Antibody variants against the Sphingomonadales protein required for attachment to host cells

Target sequence: MILPHKTEICVADGRKLLLLVNEGDTKFPDLQVIREEEQELRPDRELSSDRPGRSFQSVGARRSSYEETDFKQLAEDRFAVEVTEILKKRALSGKTDRLVIIAPPATLGEMRKHYHKEVSGRIVGEIAKEATNLPPDAIAAMVAAA

Starting antibody Fv, numbered sequentially along each chain: VH: QVQLQESGPGLVKPSETLSLTCTVSGFTVIGYFWHWVRQAPGKGLEWLGVIGIGGFTSYNTPFTSRLTISVDTSKNQFSLKLSSVTAADTAVYYCARFSTWYLSHWGQGTLVTVSS VL: EIVLTQSPDFQSVTPKEKVTITCRASQSVSTILHWYQQKPDQSPKLLIKHASTLESGIPSRFSGSGSGTDFTLTINSLEAEDAATYYCQQYYSFPLTFGQGTKLEIK

All structures and binding outcomes here are predictions from modeled complexes, not measurements.

1. Q: How does light Ser30Asn, in CDR-L1, compare with the starting sequence? A: It scores below it and is dropped. The serine hydrogen-bonds to target Asp30 and the backbone of target Leu31. The longer asparagine may fit that spacing poorly, but the variant cannot be placed reliably on the target.

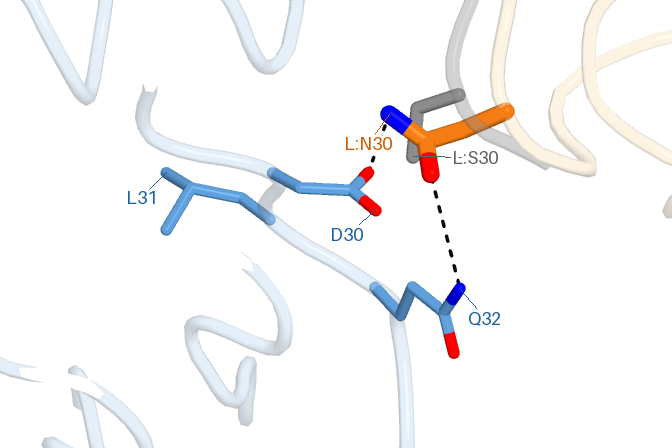
Light Ser30Asn, with the old side chain gray, the new one orange, and target Asp30, Leu31 and Gln32 blue. These views use one predicted model apiece and draw its polar contacts as dashes; the text goes by what most predictions agree on, which may be fewer bonds.

2. Q: What comes of heavy Phe56Arg in CDR-H2 with heavy Trp101Asn and Tyr102Gly in CDR-H3? A: The design underperforms in silico, and its binding orientation is uncertain. Heavy Trp101 had covered target Leu18, Leu20, Val33, Pro135, Pro136 and Ile139, whereas the other two residues only grazed the target. Uncovering that hydrophobic patch is a plausible cause, though no mutation is isolated.

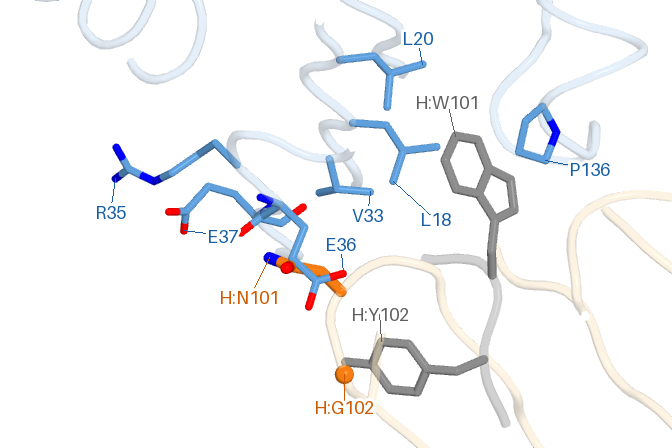
Heavy Trp101Asn and Tyr102Gly, overlaid on the parent pose near target Leu18, Val33 and Glu36.

3. Q: How does light Ile32Arg fare in CDR-L1? A: It is computed to be unfavorable. Isoleucine rests against target Pro136, a nonpolar ring that probably suits a long, charged side chain poorly. No dependable pose emerges for the arginine variant.

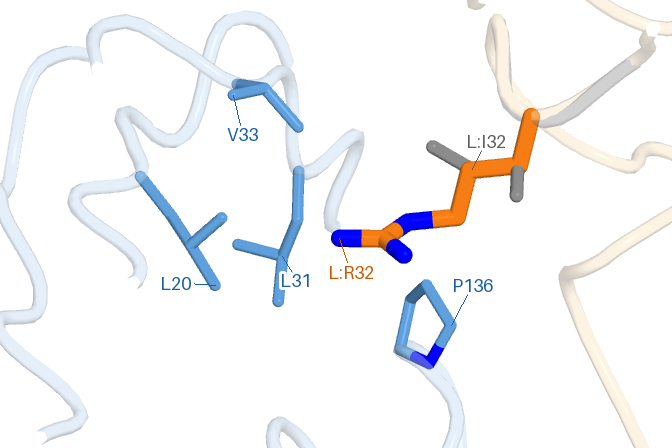
Light Ile32Arg, overlaid on the parent pose near target Val33 and Pro136.

4. Q: What about a larger ring in CDR-H3, heavy Tyr102Trp? A: It is inferior by the score, so the starting design remains the parent sequence. Tyrosine only brushes target Glu36 and the variant's placement is uncertain, leaving the result unexplained.

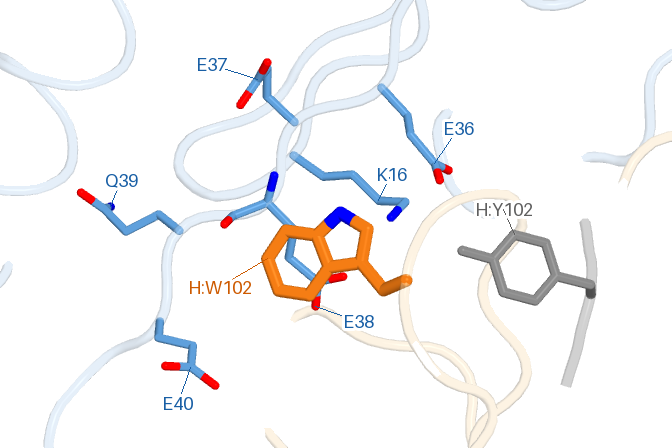
Heavy Tyr102Trp, overlaid on the parent pose near target Glu36 and Glu38.

5. Q: What does heavy Phe33Asn do in CDR-H1? A: It scores far above the parent sequence and replaces it. Both side chains lie against target Asn133, whose amide probably prefers a small polar neighbor to a bulky ring. The gain comes although light Lys49 loses its salt bridge to target Glu36 and heavy Trp101 loses contact with target Ile139.

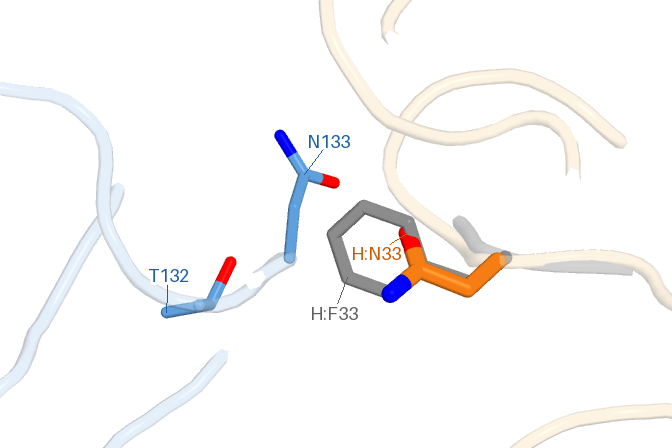
Heavy Phe33Asn beside target Thr132 and Asn133.

6. Q: How does light Ser30Lys compare? A: It outperforms the parent sequence in silico and is carried forward. Lysine lies against target Asp30 in place of serine's hydrogen bond, and light Thr31 gains a hydrogen bond to target Gln32. Positive charge near the aspartate, which asparagine lacked, may help, although no salt bridge appears.

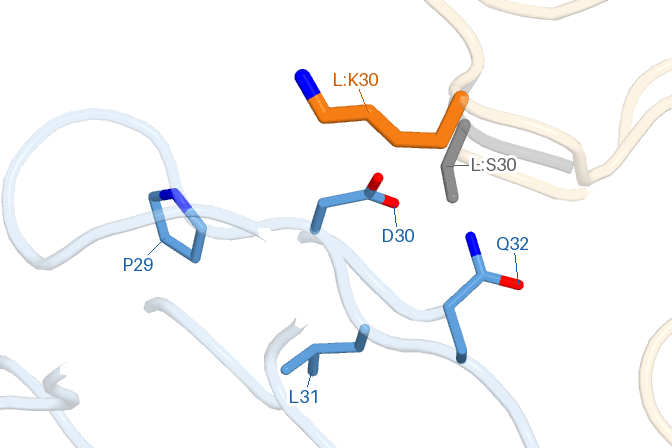
Light Ser30Lys beside target Asp30 and Gln32.

7. Q: What is the effect of heavy Gly26Tyr in CDR-H1? A: It scores below the parent sequence. Glycine skims target Glu40, and tyrosine finds no lasting partner. Heavy Asn33 and Ile53 lose hydrogen bonds to target Asn133 while light Tyr91 gains one to its backbone, so the cost may be indirect.

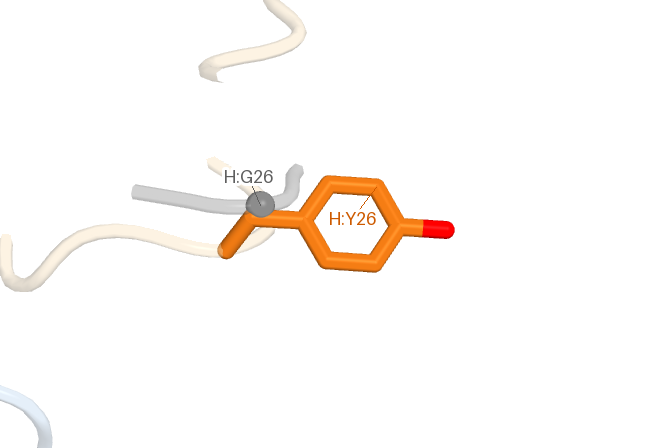
Heavy Gly26Tyr, with no target residue near enough to draw.

8. Q: Where does light Phe94Met, in CDR-L3, rank? A: It scores about level with the parent sequence and is not kept. Either side chain meets target Pro135, suggesting that this contact needs nonpolar surface more than an aromatic ring.

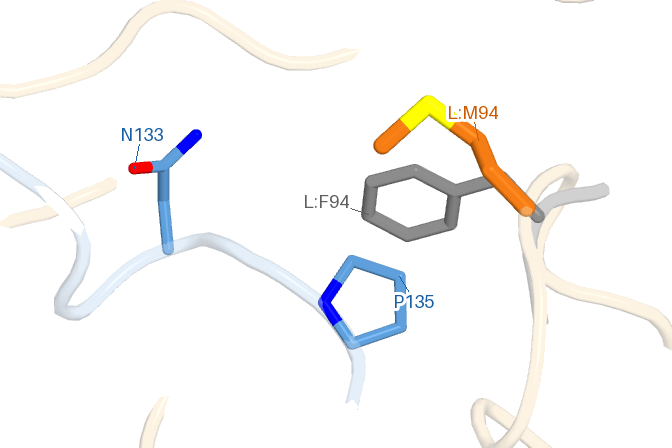
Light Phe94Met beside target Asn133 and Pro135.

9. Q: How do heavy Ile53Leu in CDR-H2, heavy Thr100Val in CDR-H3 and light Lys30Ser fare together? A: The design is far inferior by the score. Leucine preserves the contact with target Glu130, and serine hydrogen-bonds to target Asp30 and Leu31 again. Valine matches threonine's shape but lacks the hydroxyl that bonded to target Glu36. That loss may matter, but these mutations cannot be weighed separately.

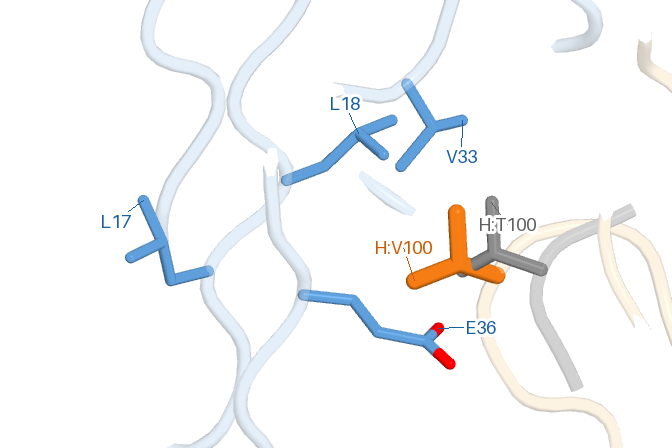
Heavy Thr100Val beside target Leu18 and Glu36.

10. Q: What happens with heavy Thr100Leu alone? A: It scores far below the parent sequence. Leucine touches target Leu18 and Glu36 but cannot replace threonine's hydrogen bond to the carboxylate. The binder shifts, and heavy Asn33 and Ile53 lose their bonds to target Asn133. A small hydroxyl side chain seems to suit this site better than hydrophobic bulk.

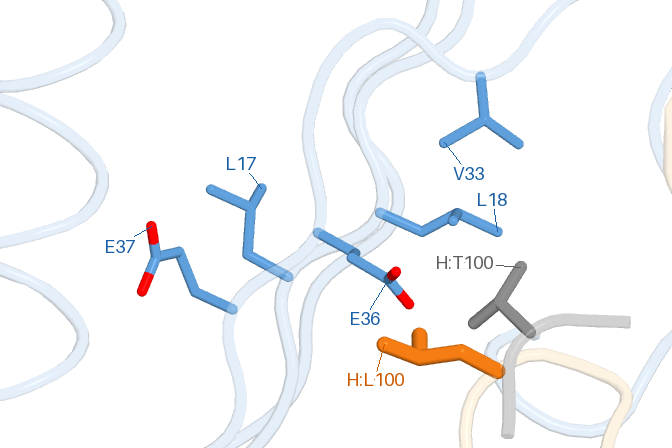
Heavy Thr100Leu beside target Leu18, Val33 and Glu36.

11. Q: What results from heavy Phe27Tyr in CDR-H1, heavy Thr100Phe and light Tyr92Phe in CDR-L3? A: The combination underperforms in silico. Heavy Tyr27 keeps the contact with target Glu40 and adds target Arg42, while light Phe92 retains the contacts with target Pro136 and Asp137. Heavy Phe100 spreads over target Leu18 and Glu36 through Glu38 without threonine's hydrogen bond, and the binder moves. A nonpolar ring against acidic residues is a possible, unisolated cause.

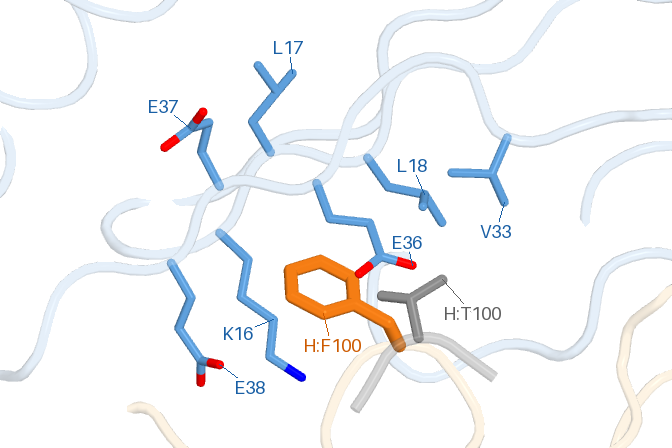
Heavy Thr100Phe beside target Leu18, Glu36, Glu37 and Glu38.

12. Q: How does the aromatic exchange heavy Trp101Tyr turn out? A: It is computed to be unfavorable. Tyrosine keeps the hydrogen bond to the target Leu134 backbone and the contacts with target Val33, Pro135 and Pro136, but trades target Leu20 for packing against Leu18 and Leu134. The larger indole probably fills this hydrophobic patch better.

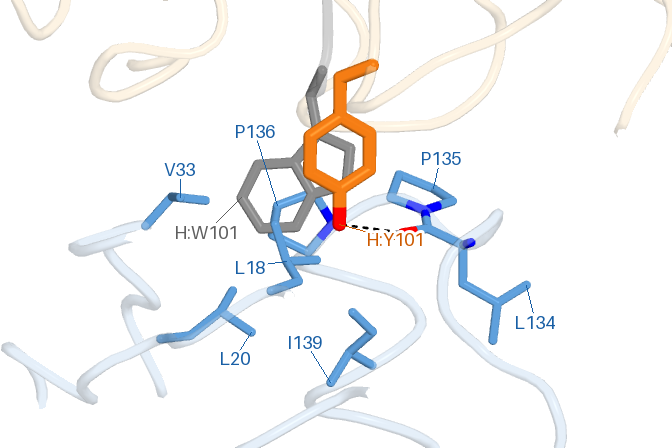
Heavy Trp101Tyr among target Leu18, Leu20, Val33 and Pro136.

13. Q: What does light Ser93Val do in CDR-L3? A: It underperforms by a wide margin in silico. Serine hydrogen-bonds to target Asp137, whereas valine merely presses against it, probably leaving the charge without a polar partner. The bonds from heavy Asn33 and Ile53 to target Asn133 also disappear.

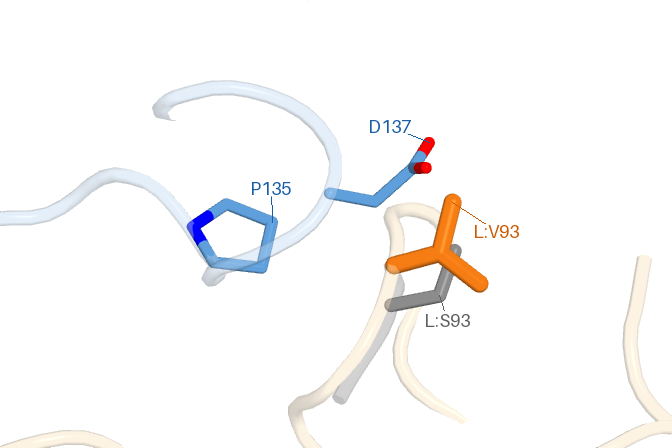
Light Ser93Val beside target Pro135 and Asp137.

14. Q: How do heavy Phe98Gln and Thr100Ser, both in CDR-H3, fare with light Lys30Ser? A: The design is superior by the score and becomes the parent sequence. Heavy Ser100 gives up target Leu18 but keeps the hydrogen bond to target Glu36, which gains another from heavy Tyr102. Heavy Gln98, like the phenylalanine, makes only glancing contact, and light Ser30 regains its bonds to target Asp30 and Leu31. Added hydrogen bonding may explain the gain, but no single mutation can take the credit.

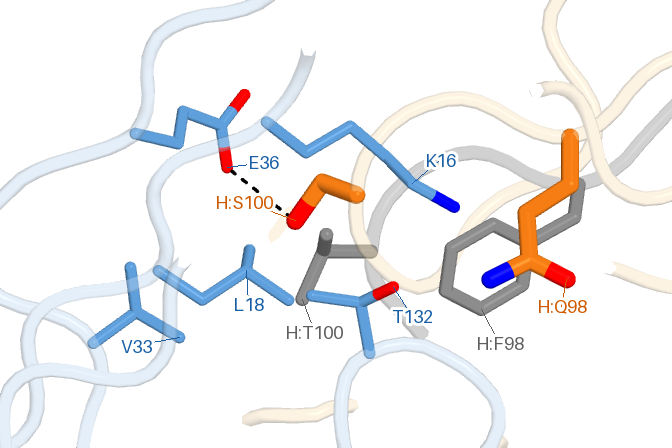
Heavy Thr100Ser and Phe98Gln near target Lys16, Glu36 and Thr132.

15. Q: What follows from heavy Ser100Glu? A: It scores below the parent sequence. Its backbone hydrogen-bonds to target Lys16 and Glu38, but serine's bond to target Glu36 is gone. The new carboxylate sits close to both of these target glutamates, making repulsion a likely cost.

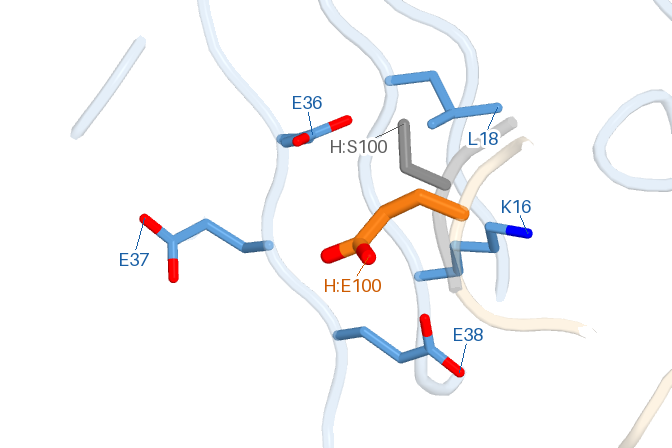
Heavy Ser100Glu beside target Lys16, Glu36 and Glu38.

16. Q: How do heavy Ile53Tyr, heavy Tyr102Arg and light Tyr91Phe, the last in CDR-L3, perform together? A: They are computed to be unfavorable. Heavy Tyr53 adds hydrogen bonds to target Asp13, Glu130 and Thr132, heavy Arg102 replaces a hydrogen bond to target Glu36 with a salt bridge, and light Phe91 stays on target Pro135. These contacts do not explain the decline, though light Ile32 and His50 lose their packing against target Pro136 and Val33, respectively.

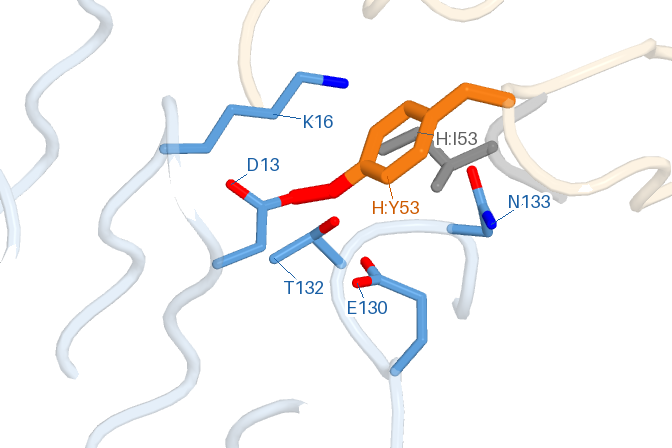
Heavy Ile53Tyr beside target Asp13, Glu130 and Thr132.

17. Q: Where does heavy Phe27Lys rank? A: It roughly ties with the parent sequence, which is retained. Lysine still lies against target Glu40 and adds a salt bridge to it, perhaps offset by heavy Tyr32 losing its hydrogen bond to target Arg15 and its contact with target Glu38.

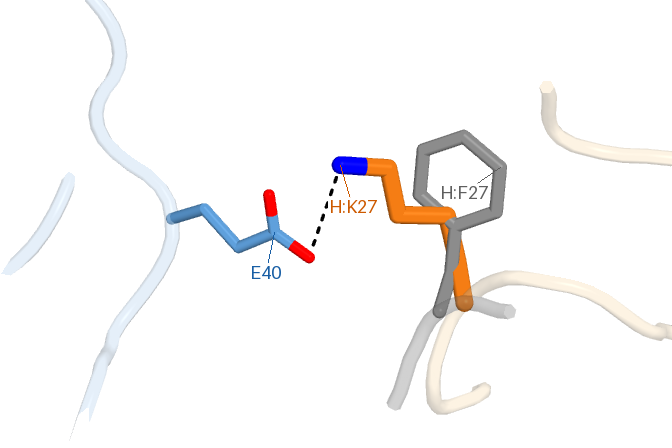
Heavy Phe27Lys beside target Glu40.

The best overall is design 14, which scores far above the start and has a confidently predicted interface. It carries heavy Phe33Asn, Phe98Gln and Thr100Ser, with light position 30 back at serine.

Final sequence: VH: QVQLQESGPGLVKPSETLSLTCTVSGFTVIGYNWHWVRQAPGKGLEWLGVIGIGGFTSYNTPFTSRLTISVDTSKNQFSLKLSSVTAADTAVYYCARQSSWYLSHWGQGTLVTVSS VL: EIVLTQSPDFQSVTPKEKVTITCRASQSVSTILHWYQQKPDQSPKLLIKHASTLESGIPSRFSGSGSGTDFTLTINSLEAEDAATYYCQQYYSFPLTFGQGTKLEIK

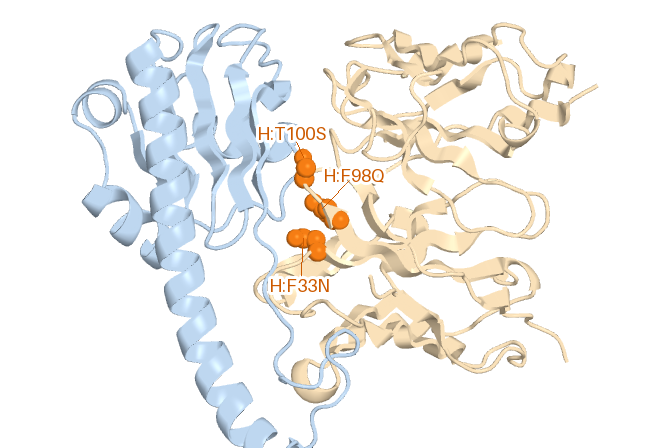
The final complex, with the target pale blue, the binder pale orange and side chains that differ from the start as orange spheres.

The predictions favor a hydrophobic center bordered by small polar side chains. At the center, heavy Trp101 covers the target patch around Leu18, Val33 and Pro136, supported by light Ile32 and by phenylalanine or methionine at light 94. At the border, they favor asparagine at heavy 33 facing target Asn133, serine or threonine at heavy 100 facing target Glu36, and serine at light 93 facing target Asp137. Light 30, beside target Asp30, accepts serine or lysine, while asparagine scores lower.

They disfavor nonpolar or acidic residues at heavy 100, phenylalanine at heavy 33, smaller replacements for heavy Trp101, valine at light 93 and arginine at light 32. Extra bulk at heavy 26 or 102 also scores lower, and an added salt bridge is no assurance of stronger predicted binding.